Designing a minibinder for a Haloarcula STAS/SEC14 domain protein

The target is a STAS/SEC14 domain-containing protein from an unclassified Haloarcula.

Target sequence: MSATESVQNWDVRIEDNTVVVELPENIKFDQQTGEKINQQFFVATGQTHVESVLTLLRVEEPLSSGLFEEVKRGANKAAVDGATRWAIYFQEKIKGMAFESNIEGLETKVFENEQRARDWVY

Starting binder: MKFFKKLFERLYEYVEEELEEEYGEVPPDEPYEELEKELKKAVDSDDLEKLIEAAIKMAEGYLKEIKNGKPNSILGLIAVYFLKIFQ

Predicted complex (target, then binder):
Amino acid sequence: MSATESVQNWDVRIEDNTVVVELPENIKFDQQTGEKINQQFFVATGQTHVESVLTLLRVEEPLSSGLFEEVKRGANKAAVDGATRWAIYFQEKIKGMAFESNIEGLETKVFENEQRARDWVY
Amino acid sequence: MKFFKKLFERLYEYVEEELEEEYGEVPPDEPYEELEKELKKAVDSDDLEKLIEAAIKMAEGYLKEIKNGKPNSILGLIAVYFLKIFQ
Repeated sequence: MSATESVQNWDVRIEDNTVVVELPENIKFDQQTGEKINQQFFVATGQTHVESVLTLLRVEEPLSSGLFEEVKRGANKAAVDGATRWAIYFQEKIKGMAFESNIEGLETKVFENEQRARDWVY
Repeated sequence: MKFFKKLFERLYEYVEEELEEEYGEVPPDEPYEELEKELKKAVDSDDLEKLIEAAIKMAEGYLKEIKNGKPNSILGLIAVYFLKIFQ
């Protein structure tokens, strides 16, 4: 049995005008996970009132370069759908900077404080 | 696709600001010019395996040379940061 498929511990949701993606500390931060997240992300950015994106990246695992293609695909879709800002929360700024390096077409900012990230996009 | 070059440029600015703020100075050129060239070549290759290999060599040399935890190299610290991000 593929028990791992019965537990999704990341979340994609809409809060007001913002698509929020929340990744927990122990997630495997790789291309396959990014593809699954993007399936829900693309639906969320397609809503007519969405203006921004917030990624809450609580991940403690190393970043996979394979994930970066999925981040780039997400950014392209979000920009086409009309989002203009993407706030990136990461406890360690250098990891947020690595994530941000894959995003084009939107104004981006990296935050080490979750509330400041929320204030910037809400 | 130039993921690592863009990240390298952002890290370079970040490290310069960090060192200036904390120590009031930015250290001089790298003591190991060959390792510097290897790291920059790996950054340009956009190949994670090559990047990690070059970063390990640079960080090992860097960590052996620093005293009292004070950074003596921008590229050495960047190499350590690459390892923290991807390893």

All structures here are computer models, and the binding outcomes are predictions drawn from them, not measurements.

In the first trial, p.Gly69Lys and p.Tyr81Arg are predicted to reduce binding sharply. The binder's Gly69 is a loop residue with no steady target contact, while its Tyr81, in helix 4, rests on the target's Ile94. The variant has no reliable bound arrangement. Arginine may suit that greasy surface poorly, or the loop may need glycine's flexibility.

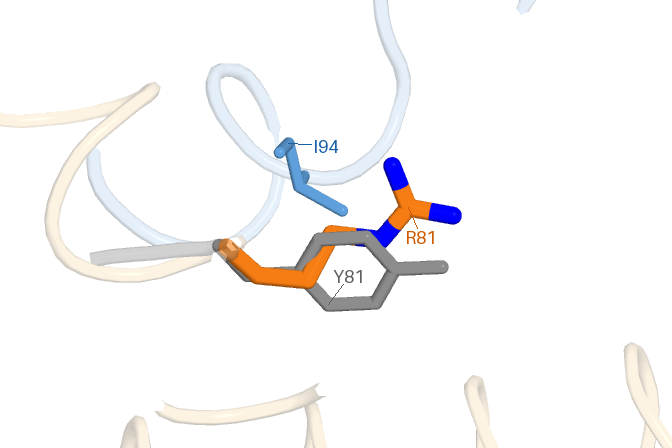
The binder's p.Tyr81Arg beside Ile94, with the old side chain gray, the new one orange and target residues blue. Throughout, dashed lines are the polar contacts of just the one model drawn; only those that persist from model to model count as bonds in the text.

If p.Lys6Arg and p.Lys84Met are introduced, binding is expected to weaken. In helix 1, Arg6 keeps lysine's hydrogen bond to the backbone of the target's Ser101 and adds a salt bridge to its Glu104. In helix 4, Met84 touches the target's Ile94 as lysine did. These contacts do not explain the decline.

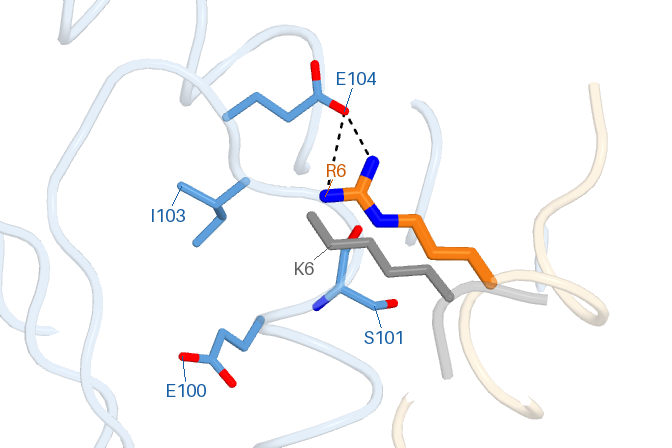
The edit p.Lys6Arg near the target's Ser101 and Glu104.

With p.Phe3Tyr and p.Arg10His, the modeled interaction keeps about the same strength. Tyr3, in the binder's opening loop, retains contact with the target's Phe68 and Asn102 and also reaches Glu69. In helix 1, His10 trades a salt bridge with the target's Glu100 for a hydrogen bond, plus packing against Met97 and Ser101. Gains and losses may cancel, and the starting design stays.

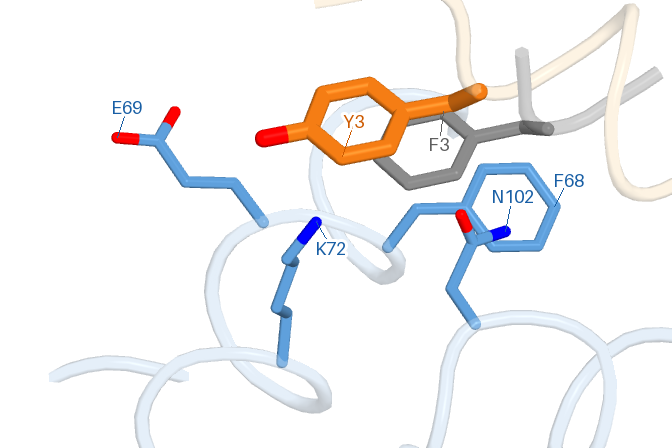
The edit p.Phe3Tyr with the target's Phe68, Glu69 and Asn102.

The variant with p.Tyr14Val and p.Leu48Tyr is predicted to underperform the best design so far. The binder's Tyr14, in helix 1, covers the target's Ile94 and Met97, but the shorter valine reaches only Met97. Tyr48, in helix 3, meets the target's Ser65 just as leucine did. Reduced hydrophobic cover is a plausible cause.

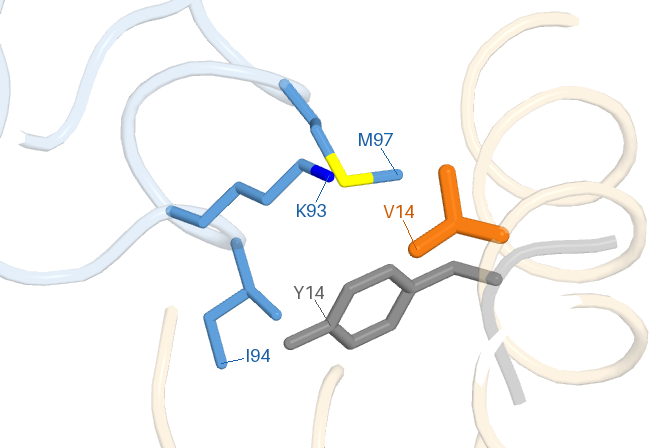
The edit p.Tyr14Val facing the target's Lys93, Ile94 and Met97.

If we introduce p.Phe3Leu and p.Leu48Phe, we see tighter predicted binding. Leu3 still sits against the target's Phe68 and Asn102, and its backbone now hydrogen-bonds to Asn102. Phe48 stays on the target's Ser65. The binder's Phe4 also settles onto the target's Ser65 and Phe68, although it did so with Tyr3 for no net gain. Either edit could be responsible, and both are carried forward.

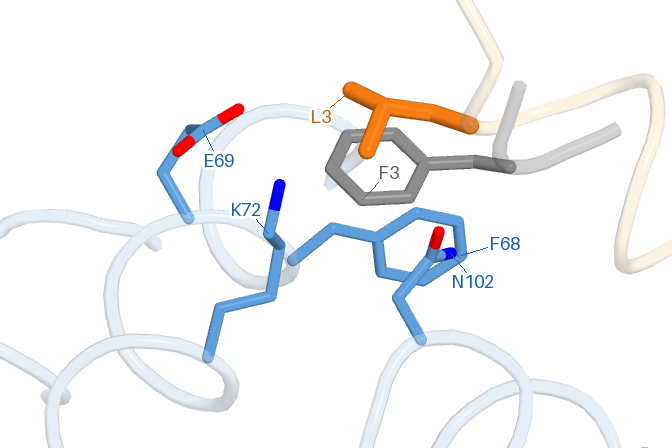
The edit p.Phe3Leu with the target's Phe68 and Asn102.

In this updated binder, p.Arg10Lys and p.Gln87Leu leave predicted binding essentially unchanged. Lys10 preserves the positive charge and the salt bridge to the target's Glu100, and adds contact with Ser101. At the binder's tail, residue 87 only grazes the target's Pro62 in either form. Neither edit is kept.

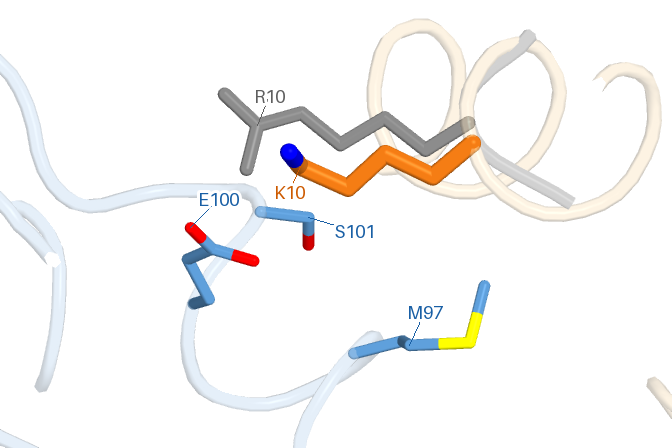
The edit p.Arg10Lys near the target's Glu100 and Ser101.

If p.Leu3Lys is introduced with p.Gln87Leu, binding is expected to weaken. Lys3 still touches the target's Phe68 but loses both the packing and the backbone hydrogen bond with Asn102. Leu87 again hardly meets the target and was tolerated in the previous trial, so the charged side chain at position 3 is the likelier cause.

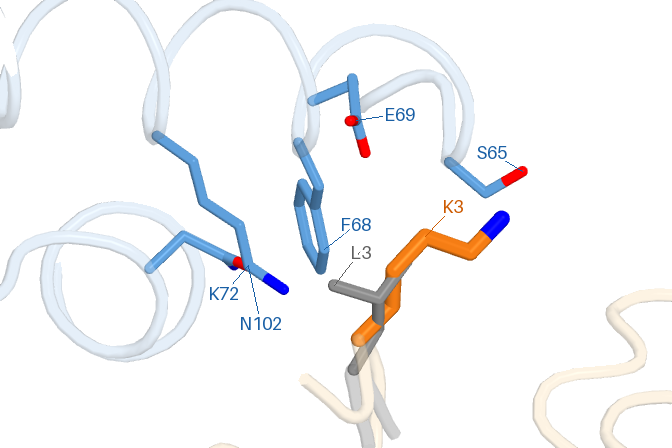
The edit p.Leu3Lys near the target's Phe68 and Asn102.

The interaction made by the variant with p.Leu7Glu and p.Phe86Ile loses much of its predicted strength. Before the edits, the binder's Leu7, in helix 1, lies against the target's Phe68, Ala98 and Ser101, and its Phe86, in helix 4, covers Leu63, Ser65 and Phe68. Afterward, no dependable complex emerges. Burying a charge in this largely nonpolar patch is probably costly, as may be removing the ring.

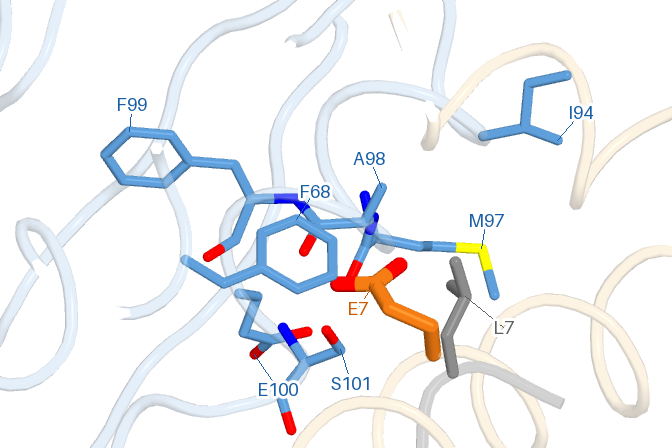
The edit p.Leu7Glu, laid onto the earlier design's pose, near the target's Phe68, Ala98 and Ser101.

Combining p.Arg10Lys with p.Gly61Lys gives predicted binding that outperforms the best design so far. Lys10 again holds the salt bridge to the target's Glu100 and touches Ser101. Position 61, in helix 3, has no lasting target contact before or after. Since Lys10 brought no gain alongside Leu87, Lys61 may be helping, perhaps because lysine favors a helix more than glycine does. The contacts cannot settle this, and both edits are carried forward.

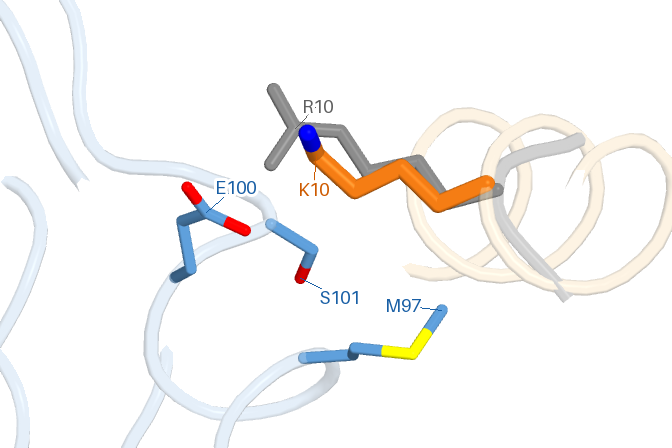
The edit p.Arg10Lys with the target's Met97, Glu100 and Ser101.

If we introduce p.Leu3Met and p.Ile85Gln, we see far looser predicted binding. The binder's Ile85, in helix 4, nestles among the target's Leu63, Ile94, Lys95 and Ala98 and forms a backbone-to-backbone hydrogen bond with Leu63. The variant cannot be placed on the target with confidence. Polar glutamine seems a poor match for this pocket, though replacing Leu3 beside the target's Phe68 may also hurt.

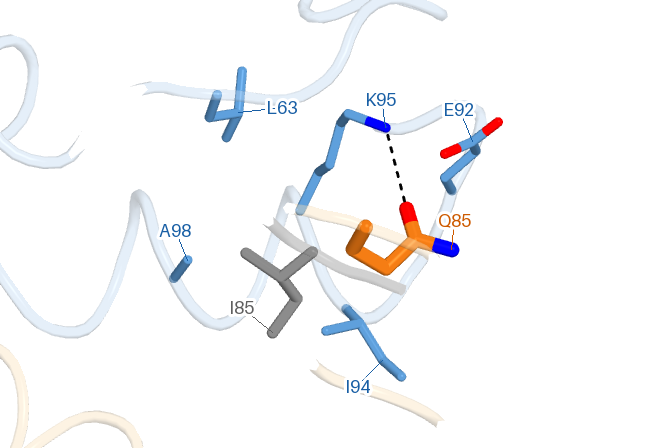
The edit p.Ile85Gln among the target's Leu63, Ile94, Lys95 and Ala98.

In this binder, p.Leu11Ala and p.Phe48Trp greatly reduce predicted binding. Leu11, in helix 1, presses on the target's Ile94, whereas alanine merely brushes Met97. Trp48 remains on the target's Ser65, but nearby the binder's Phe4 leaves the target's Phe68, and the hydrogen bond to Asn102 disappears. A gap at one site and crowding at the other could both contribute.

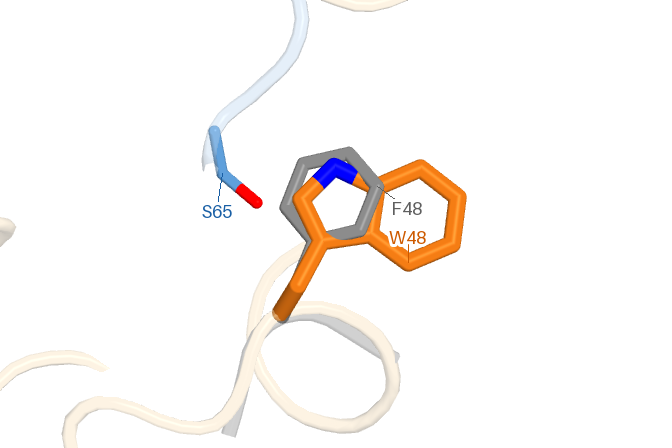
The edit p.Phe48Trp beside the target's Ser65.

If p.Leu3Asn and p.Ile85Leu are introduced, binding is expected to weaken greatly. Asn3 hydrogen-bonds to the target's Glu69 and Lys72, abandoning Phe68 and Asn102. Leu85 keeps the backbone bond to the target's Leu63 but no longer packs against it. The new polar contacts apparently cannot replace what is lost.

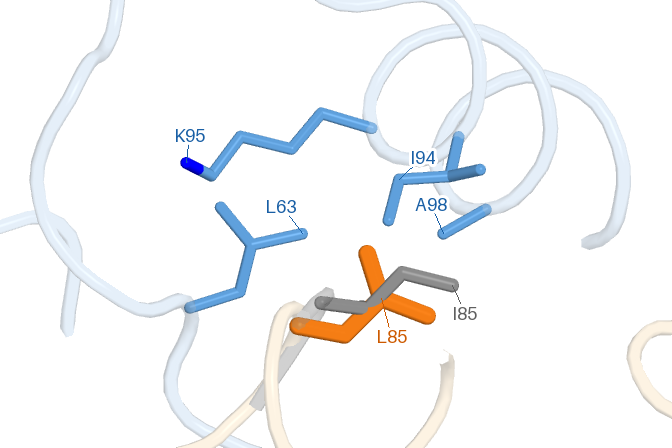
The edit p.Ile85Leu among the target's Leu63, Ile94, Lys95 and Ala98.

With p.Leu3Tyr and p.Leu11Ile, the modeled interaction roughly holds its strength. Tyr3 keeps the target's Phe68 and the backbone bond to Asn102, and adds a hydrogen bond to Glu69. Ile11 stays on the target's Ile94. However, the binder's Lys6 comes close to the target's like-charged Lys72, and helix 4 loses some packing, which may offset the gain. Neither edit is kept.

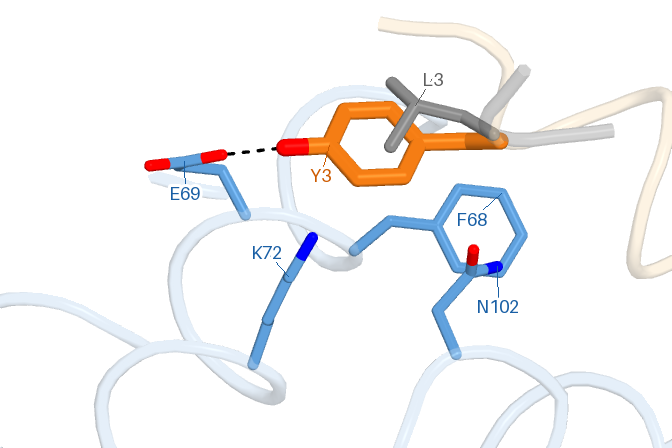
The edit p.Leu3Tyr near the target's Phe68, Glu69, Lys72 and Asn102.

The variant with p.Lys6His and p.Leu11Trp is predicted to fall far below the best design so far. In that design, Lys6 forms a salt bridge with the target's Glu104, while His6 only touches Ser101. Trp11 adds contact with the target's Met97 and a hydrogen bond to its Ile94 backbone. Yet the binder's Phe4 loses the target's Ser65 and Phe68, and its Leu3 loses the bond to Asn102, so the bulky ring may be displacing helix 1.

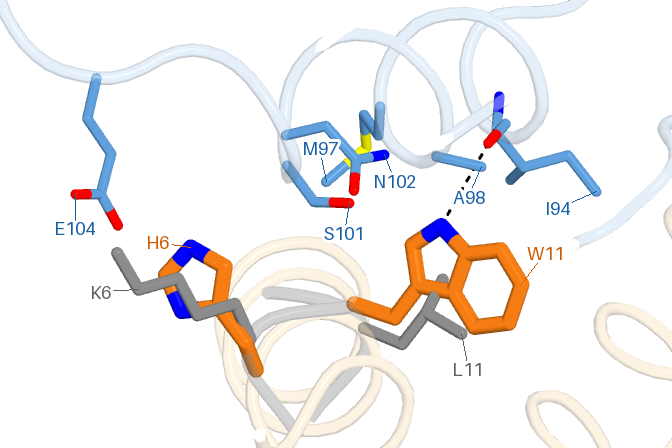
The edits p.Leu11Trp and p.Lys6His near the target's Ile94, Met97, Ser101 and Glu104.

If we introduce p.Lys2Glu and p.Ile85Met, we see much looser predicted binding, with no trustworthy docked structure. The binder's Lys2, in the opening loop, only skims the target's Asn102, so suspicion falls on the central Ile85. Flexible methionine may fill the pocket by the target's Leu63 less snugly, though the charge reversal could matter too.

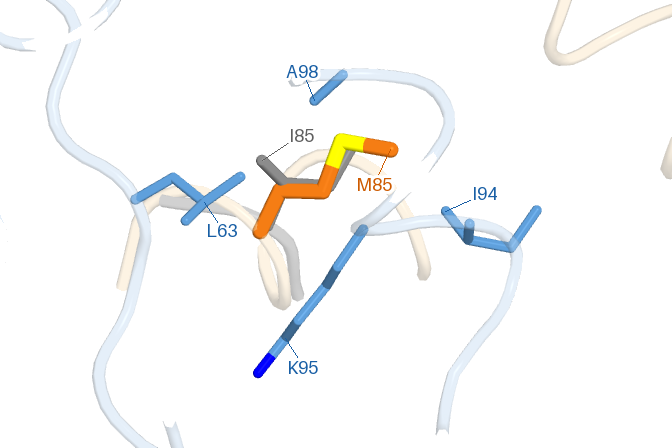
The edit p.Ile85Met among the target's Leu63, Ile94, Lys95 and Ala98.

In this binder, p.Phe4His and p.Ile85Val are predicted to reduce binding sharply. His4, in helix 1, stays against the target's Phe68 and swaps packing on Ser65 for a hydrogen bond. Val85 keeps the backbone bond to the target's Leu63 but loses contact with Lys95. A more polar ring and an underfilled pocket are both plausible causes.

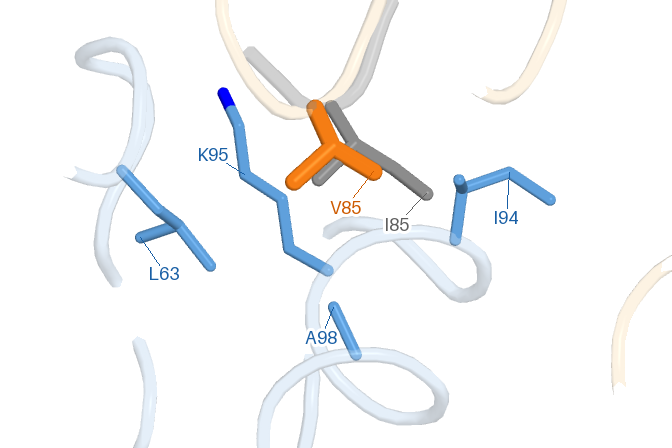
The edit p.Ile85Val among the target's Leu63, Ile94, Lys95 and Ala98.

The best design overall carries p.Phe3Leu, p.Arg10Lys, p.Leu48Phe and p.Gly61Lys. It is predicted to bind far better than the start, with a confidently modeled interface.

Final binder: MKLFKKLFEKLYEYVEEELEEEYGEVPPDEPYEELEKELKKAVDSDDFEKLIEAAIKMAEKYLKEIKNGKPNSILGLIAVYFLKIFQ

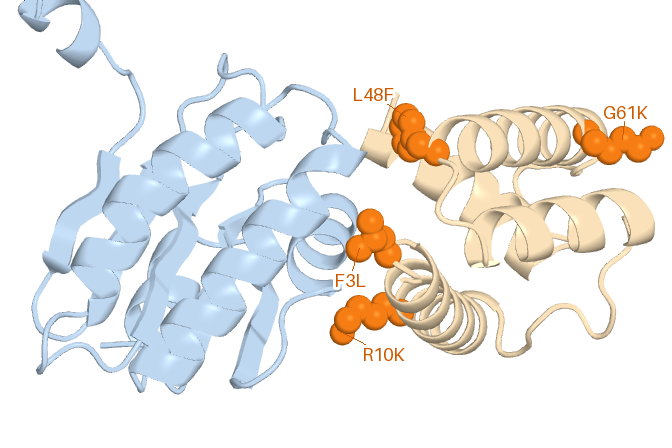
The final complex, with the target pale blue, the binder pale orange and the changed side chains as orange spheres.

The predictions favor a well-fitted hydrophobic center. Keep isoleucine at binder position 85, against the target's Leu63, Ile94, Lys95 and Ala98, since every replacement fared far worse, albeit always with a second edit. Surround the target's Ile94 with leucine or isoleucine at 11, tyrosine at 14 and 81, and lysine at 84. Cover its Ser65 and Phe68 with phenylalanines at 4, 48 and 86, and its Ala98 with leucine at 7.

At the rim, the models favor leucine or tyrosine at binder position 3, with a backbone bond to the target's Asn102, and lysines at 6 and 10 facing its Glu104 and Glu100. Lysine at 61 may help indirectly. Avoid charged or small polar side chains at 3 and 7, much smaller or larger ones at 11, and trading close packing for an extra hydrogen bond.